The target was the acetolactate synthase small subunit from the TACK group, or possibly one domain of it.

Target sequence: MNQKAEPRILVMIVEDKPGVLYKVSSIIRRRGINIDAISVAATTEPGISKMTFLVNVDEETMEQLVRQIEKVPTVISVGSSPIRGLYSKELALIKANVSKPGEREALRALAMKFNARIVEEKAFTLTIEIVGLPEEVSNFINEVKVITEIVDLSRSGPVALSR

Starting minibinder: SPENMNDLSDEEFRELFELLPETVEAVVENYDLKEGEFIVVRLRVAGLEVEVTIRKGGNFTMFPVRAQ

The predicted pose of the binder on its target:
Amino acid sequence: MNQKAEPRILVMIVEDKPGVLYKVSSIIRRRGINIDAISVAATTEPGISKMTFLVNVDEETMEQLVRQIEKVPTVISVGSSPIRGLYSKELALIKANVSKPGEREALRALAMKFNARIVEEKAFTLTIEIVGLPEEVSNFINEVKVITEIVDLSRSGPVALSR
Amino acid sequence: SPENMNDLSDEEFRELFELLPETVEAVVENYDLKEGEFIVVRLRVAGLEVEVTIRKGGNFTMFPVRAQ
Repeated sequence: MNQKAEPRILVMIVEDKPGVLYKVSSIIRRRGINIDAISVAATTEPGISKMTFLVNVDEETMEQLVRQIEKVPTVISVGSSPIRGLYSKELALIKANVSKPGEREALRALAMKFNARIVEEKAFTLTIEIVGLPEEVSNFINEVKVITEIVDLSRSGPVALSR
Repeated sequence: SPENMNDLSDEEFRELFELLPETVEAVVENYDLKEGEFIVVRLRVAGLEVEVTIRKGGNFTMFPVRAQ
């Protein structure tokens, strides 16, 4: 039976001690898992933070990762969810170079395909806003890079609510 | 050139993850960010570039960007 990797959010509550981010990130890296995004935010408890990692893995690998992270002394709790089990969105702003013939029209077509919005047009750049699932935002960015150079890029990271 | 964190050597990965909290701390210490304000920083290690958005209190989001 095929084990299929898919986008998942790994969430943990940690004590804010030096090296905790590196420790957890190292565990993920050593399993060969690429980290697509990290968010860190303080909780209401002083010295306690929430860390969120966006990764692309199958369920079995994620379960093994969670069990390994649970053993880290500074980790209070850890859990995960596939993105498909959440209501999730991410916003990105992409400034792309359009100085070569055909690039502007190709980017307009791509933006329409992804239901993205052109928010600024200049002689040599086009700025595009996209709101979608983190995977959709990543796919859009990768397709922009096929067409032209990205001059500047800003991503919000995912927001999510359980379904 | 590296395109993601898995392309970094062990030493380069450690360098990035030591640099990241130091950068966040420096921003928080040197800027009086208010609610809704943020600072965007680009960090570069071994050709991998990451964008870090830093908010009040040191909350941050980080992801790799493909360098130009």

All the structures were predicted, and every verdict on binding was computed from their interfaces rather than measured.

In round 1, the predicted effect of the binder swaps Leu8→Phe + Phe17→Asp + Leu20→Ala + Arg66→Met on binding was severely detrimental. In the starting design, Phe17 on the first helix lay against target Leu21, Tyr22, Ser25 and Ile38, and binder Leu20 also leaned on target Leu21. Burying a carboxylate in that largely nonpolar patch was probably costly, but the variant could not be placed reliably and no single swap could be blamed. The starting design remained the reference, the running best on which each round was built.

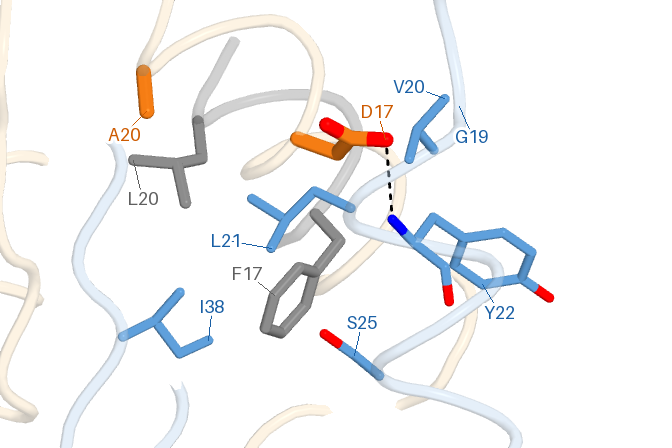
Phe17→Asp + Leu20→Ala, with old side chains in gray, new ones in orange, and target residues including Leu21, Tyr22, Ser25 and Ile38 in blue. Each close-up shows one of several predicted models, with close polar atoms joined by dashes; a bond that most other predictions lack is treated as absent in the text.

Round 2, Leu20→Met + Gln68→Arg, left the modelled complex about as stable as before. Methionine only grazed target Leu21, and arginine at the binder's C-terminus found no lasting partner. Binder Glu18 and Pro21 settled against target Tyr22 and Leu21, while binder Met62 lost its packing with target Ile38. These shifts may have cancelled out, and neither swap was kept.

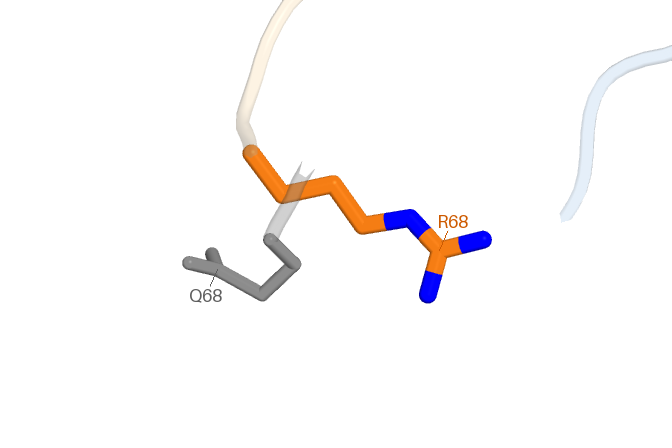
Gln68→Arg, with the old binder overlaid on the new pose and no target residue near enough to draw.

With Val65→Tyr in round 3, binding was predicted to be better. Valine, in the loop after the binder's third strand, had made no consistent contact, whereas tyrosine rested against target Leu153. The longer aromatic side chain presumably reached nonpolar surface that valine could not. This variant became the reference.

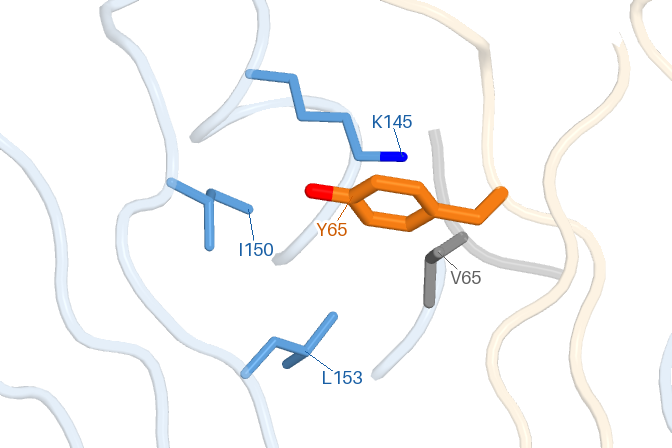
Val65→Tyr with target Lys145, Ile150 and Leu153.

Round 4 changed the binder by Phe13→Thr, and computed binding was impaired. The phenylalanine, on the first helix, had covered Tyr22, Ser25, Ser26 and Arg29 of a target helix. Threonine still touched Tyr22 and Arg29, even hydrogen bonding to the latter, but lost the serines. Target Arg29 also gave up its bonds to the backbone of binder Met5 and Ser9, suggesting that the ring both filled space and helped position the arginine. Phe13 stayed.

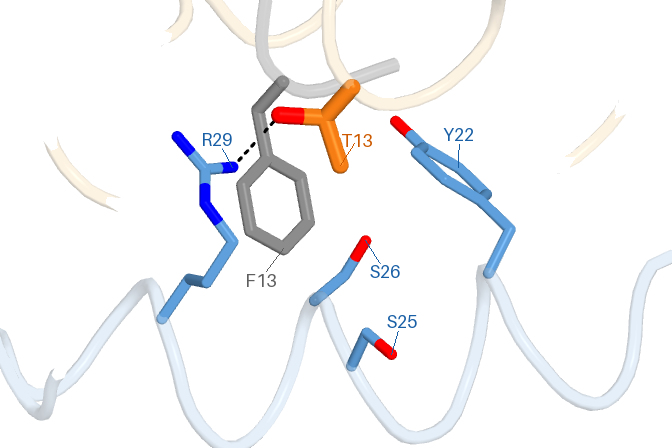
Phe13→Thr beside target Tyr22, Ser25, Ser26 and Arg29.

For round 5, Asn6→Ser + Phe17→Gln, the binding prediction came back strongly unfavorable. Of the target residues around Phe17, glutamine held only Tyr22, letting go of Leu21, Ser25 and Ile38. In the binder's N-terminal loop, serine hydrogen bonded to target Asn34 where asparagine had bonded to the backbone of target Gly32. Lost hydrophobic contact at position 17 seemed the likelier cause, though the swaps were not separated. Both were dropped.

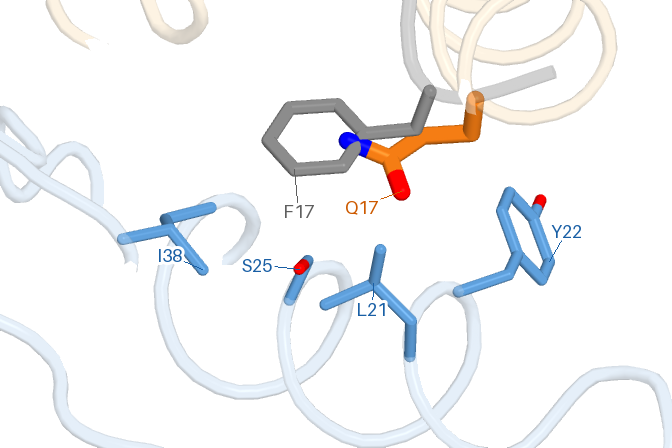
Phe17→Gln with target Leu21, Tyr22, Ser25 and Ile38.

Introduced in round 6, Leu20→Val + Phe63→Gln was an improvement for predicted binding and gave the new reference. Glutamine on the third strand kept phenylalanine's contacts with target Ala37 and Arg155, though not Gly157. Valine only brushed target Leu21, but binder Pro21 and Phe60 now packed there, and some hydrogen bonds in the N-terminal loop shifted or were lost. A smaller residue 20 may have let its neighbors close in, or an amide may have suited the surroundings of the target arginine; neither swap was tested alone.

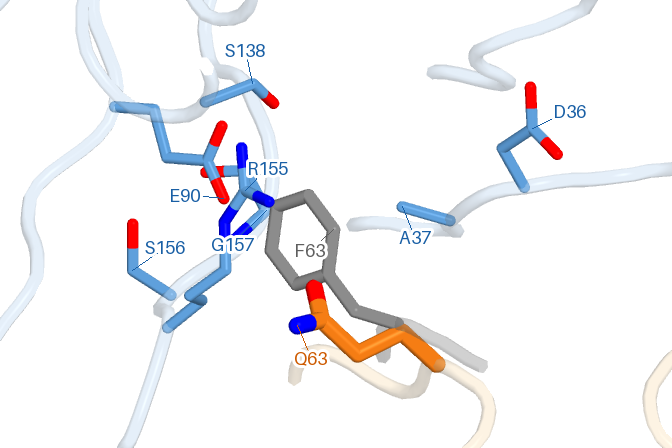
Phe63→Gln among target residues including Ala37, Arg155 and Gly157.

In round 7, the computed effect of Leu8→Ile + Phe17→Tyr + Phe60→Leu + Tyr65→Trp on binding was very damaging, and the reference stood. No trustworthy pose emerged. Binder Leu8 had offered its backbone to target Arg29, Phe60 had lain against target Leu21 and Val40, and Tyr65 had by then only skimmed the surface. An extra hydroxyl in the nonpolar patch around binder position 17, or the missing ring at 60, could have been responsible.

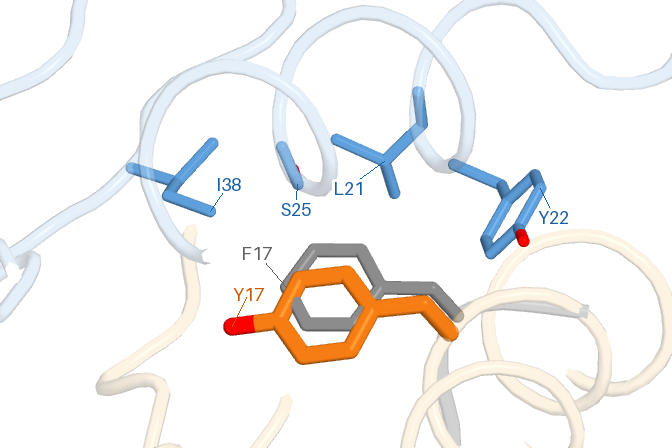
Phe17→Tyr alongside target Leu21, Tyr22, Ser25 and Ile38.

Round 8, Ala67→Asp, left the predicted stability of the complex essentially unchanged. Neither residue, out on the binder's C-terminal tail, engaged the target consistently, so the new charge probably sat in solvent. The swap was not carried forward.

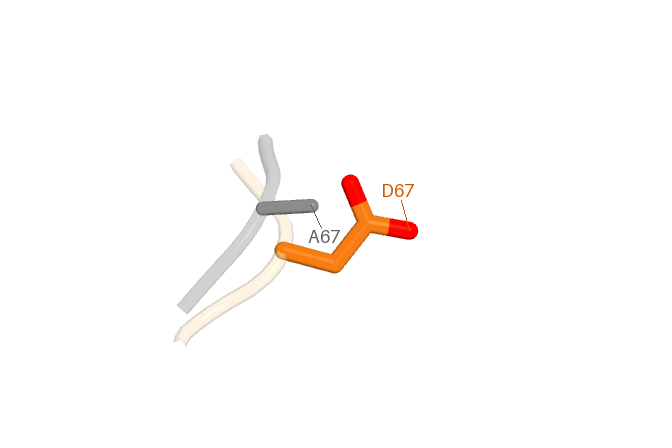
Ala67→Asp, with no target residue close enough to show.

With Asn4→Glu + Arg44→Asp + Ala46→Gly + Tyr65→Val in round 9, binding was expected to be better, and this became the reference. Glu4 packed and hydrogen bonded with target Asn34 as asparagine had. Nearby, binder Met5 regained a backbone bond to target Asn34 and packed against Ile35, while binder Asn6 moved its bond from the backbone of target Ile33 back to Gly32.

Binder positions 44, on the first strand, and 46, in a loop, had no regular target partner before or after, and restoring Val65 gave up only a light touch on target Asp152 and Leu153. A better seated N-terminal loop or the more negative charge may have helped, but the contacts did not single out a swap.

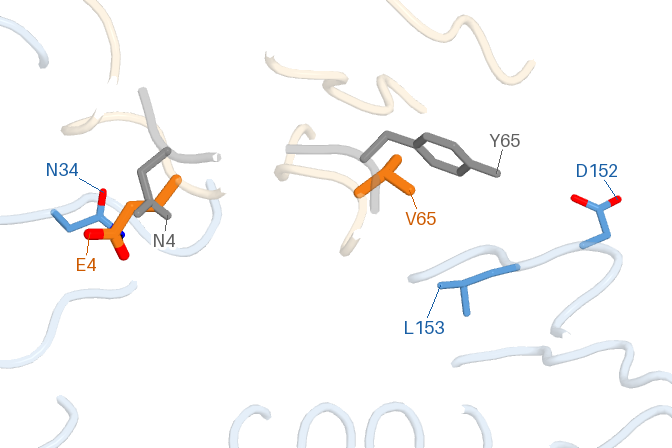
Asn4→Glu + Tyr65→Val with target Asn34, Asp152 and Leu153.

Round 10 altered the binder by Pro64→His, and weaker predicted binding followed. Proline on the third strand had grazed target Asp36, and histidine made similarly faint contact with Asn34, Ile35 and Asp36. That did little to explain the loss, although proline's rigid backbone may have helped shape the strand. Pro64 was retained.

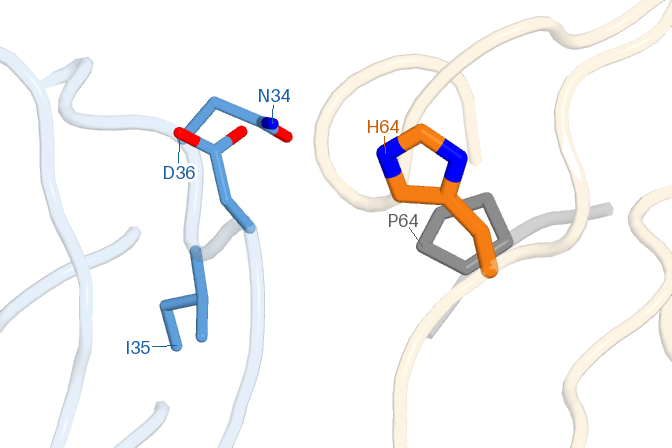
Pro64→His near target Asn34, Ile35 and Asp36.

The computed verdict on round 11, Phe13→Asp + Arg66→Leu, was highly unfavorable for binding, and both swaps were discarded. The variant had no dependable placement on the target. It lacked both the ring that had covered the target helix and the tail arginine that had lain along target Lys145. Given round 4, a short, charged residue at binder position 13 was the stronger suspect.

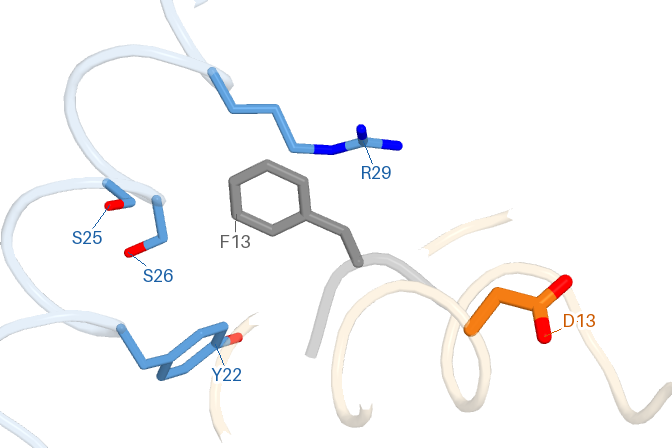
Phe13→Asp, with the variant superimposed on the earlier design's pose, beside target Tyr22, Ser25, Ser26 and Arg29.

Made alone in round 12, Phe17→Thr was a setback for modelled binding and was not kept. Threonine still met target Leu21 and Tyr22 but no longer reached Ser25 or Ile38, and binder Phe60 came away from target Leu21. A small, branched side chain apparently could not span the gap between the target's helix and strand as phenylalanine did.

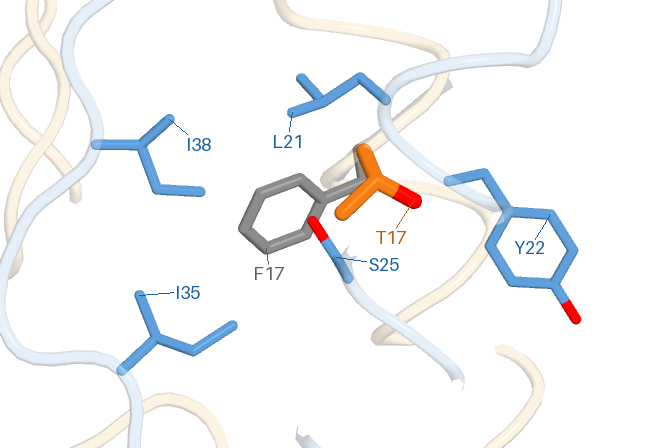
Phe17→Thr with target Leu21, Tyr22, Ser25, Ile35 and Ile38.

In round 13, the expected effect of Met62→Trp + Arg66→Gln on binding was sharply detrimental, so the reference held. Tryptophan on the third strand preserved methionine's backbone pairing and packing with target Ile38 and added contact with Ile35 and Ala37. However, binder Glu4 and Asn6 lost hydrogen bonds to target Asn34, and Gln66 did not keep arginine's contact with target Lys145. The bulky indole may have crowded the N-terminal loop, though the loss at position 66 could also have mattered.

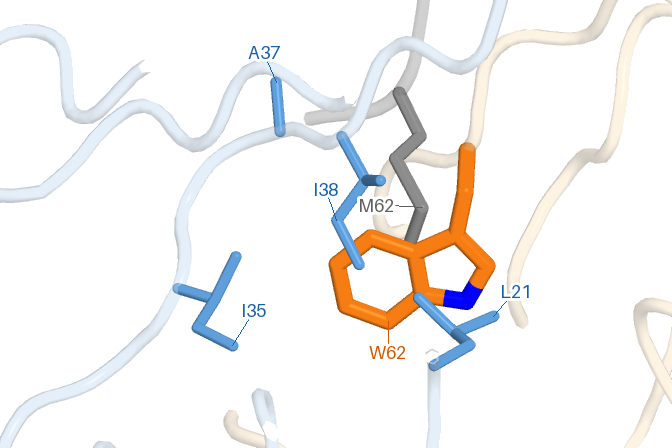
Met62→Trp beside target Leu21, Ile35, Ala37 and Ile38.

Round 14, Phe17→Trp + Gln68→Asp, was predicted to destabilize the complex and was set aside. Tryptophan touched the same target residues as phenylalanine, and binder position 68 had no stable contact either way. Elsewhere, binder Phe60 lost target Leu21, and binder Gln63 lost target Arg155. The larger ring plausibly fitted only by nudging the binder's third strand.

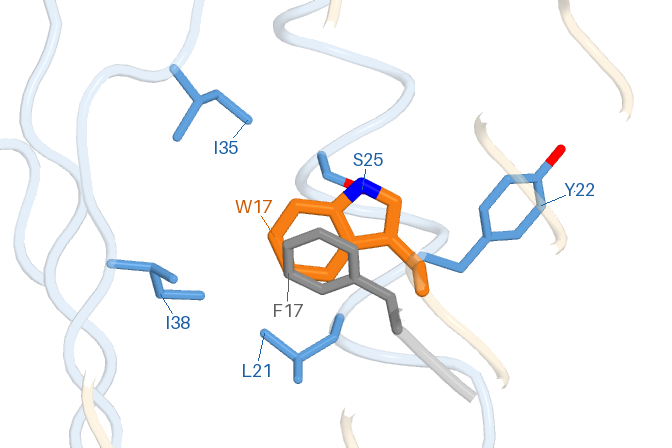
Phe17→Trp among target Leu21, Tyr22, Ser25, Ile35 and Ile38.

With Phe13→Gln + Arg42→Tyr in round 15, binding was predicted to be much poorer, and neither swap survived. Glutamine touched and hydrogen bonded to target Arg29 but abandoned Tyr22, Ser25 and Ser26. As in round 4, that arginine lost its bonds to the backbone of binder Met5 and Ser9, again suggesting that a polar contact could not replace the ring. Binder Tyr42 also lost arginine's faint contact with target Asp152 and Leu153, so it may have shared the blame.

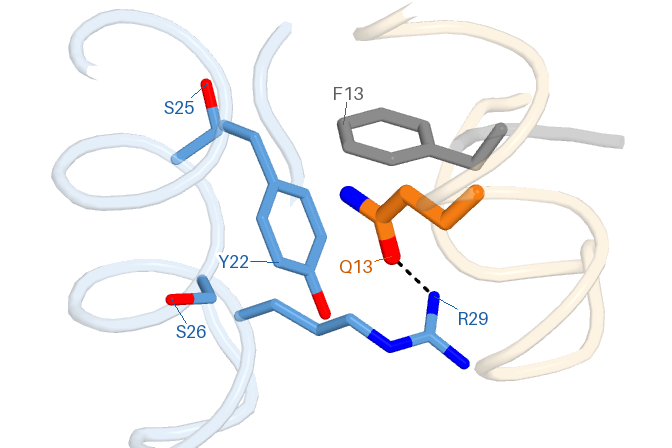
Phe13→Gln with target Tyr22, Ser25, Ser26 and Arg29.

Round 16 changed the binder by Phe13→Glu + Arg14→Asp, and computed binding was greatly impaired, leaving the reference in place. Both original helix residues had rested on target Tyr22, and without them no convincing pose was found. Acids might look attractive near target Arg29 and Arg30, but any charge attraction apparently failed to repay the lost packing.

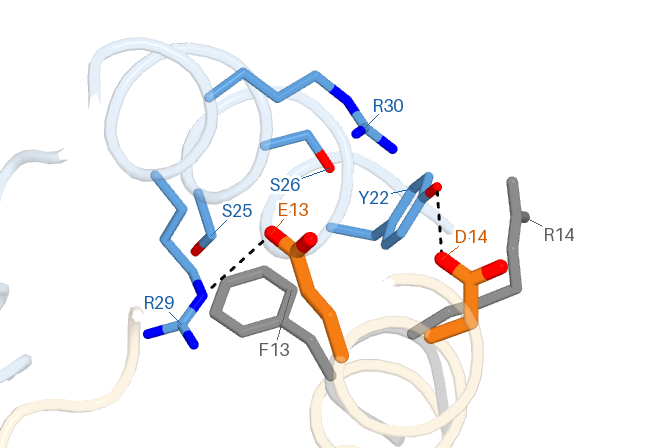
Phe13→Glu + Arg14→Asp near target Tyr22, Ser25, Ser26, Arg29 and Arg30.

For round 17, Asn59→Ser, the binding prediction came back roughly neutral. Serine on the third strand kept the hydrogen bond to the backbone of target Ala42 but lost the packing against Ala41, and binder Gln63 slipped off target Arg155. Those packing contacts seemed to matter little here, and the swap was not adopted.

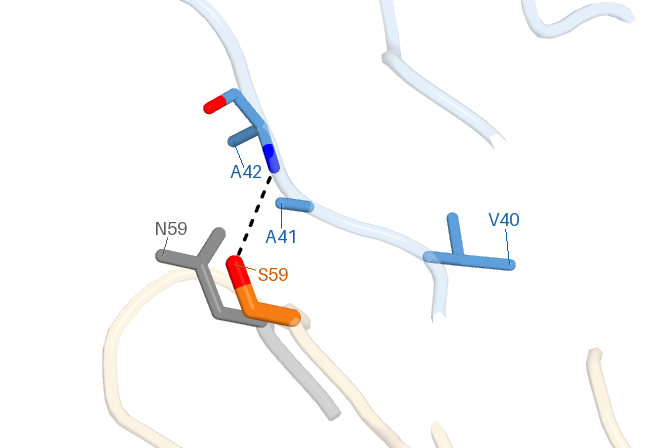
Asn59→Ser with target Val40, Ala41 and Ala42.

The best design overall was the round 9 reference, predicted to bind far better than the start. It differed from the start by Asn4→Glu + Leu20→Val + Arg44→Asp + Ala46→Gly + Phe63→Gln, position 65 having returned to valine.

Final sequence: SPEEMNDLSDEEFRELFELVPETVEAVVENYDLKEGEFIVVRLDVGGLEVEVTIRKGGNFTMQPVRAQ

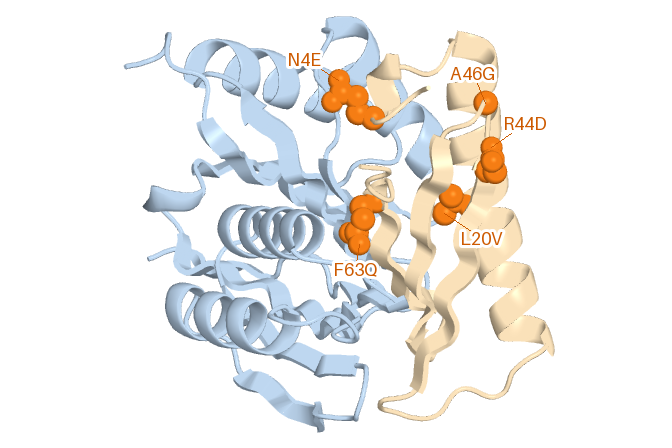
The whole final complex, with the target in pale blue, the binder in pale orange, and side chains that differ from the start as orange spheres.

Above all, the predictions favored phenylalanine at binder positions 13 and 17, the first covering the target helix from Tyr22 to Arg29 and the second bridging target Leu21 and Ile38. Every variant with a polar or charged replacement fared worse, as did those with tyrosine or tryptophan at 17, although only threonine was tested alone at either site.

The favored designs also paired the binder's third strand with target Val40 and Ile38 through the backbone of Phe60 and Met62, whose nonpolar side chains packed there too, and they kept Pro64. Their N-terminal loop hydrogen bonded to target Arg29, Gly32 and Asn34, largely through backbone atoms, with binder Asp10 adding a salt bridge to Arg29.

On the binder, Val20 with Gln63, and Glu4 with Asp44, Gly46 and Val65, were favored only as sets, while positions 59 and 67 tolerated the swaps tried. The predictions argued against trading aromatic packing for a hydrogen bond or a charge and, less certainly, against extra bulk at 62 or removing Arg66.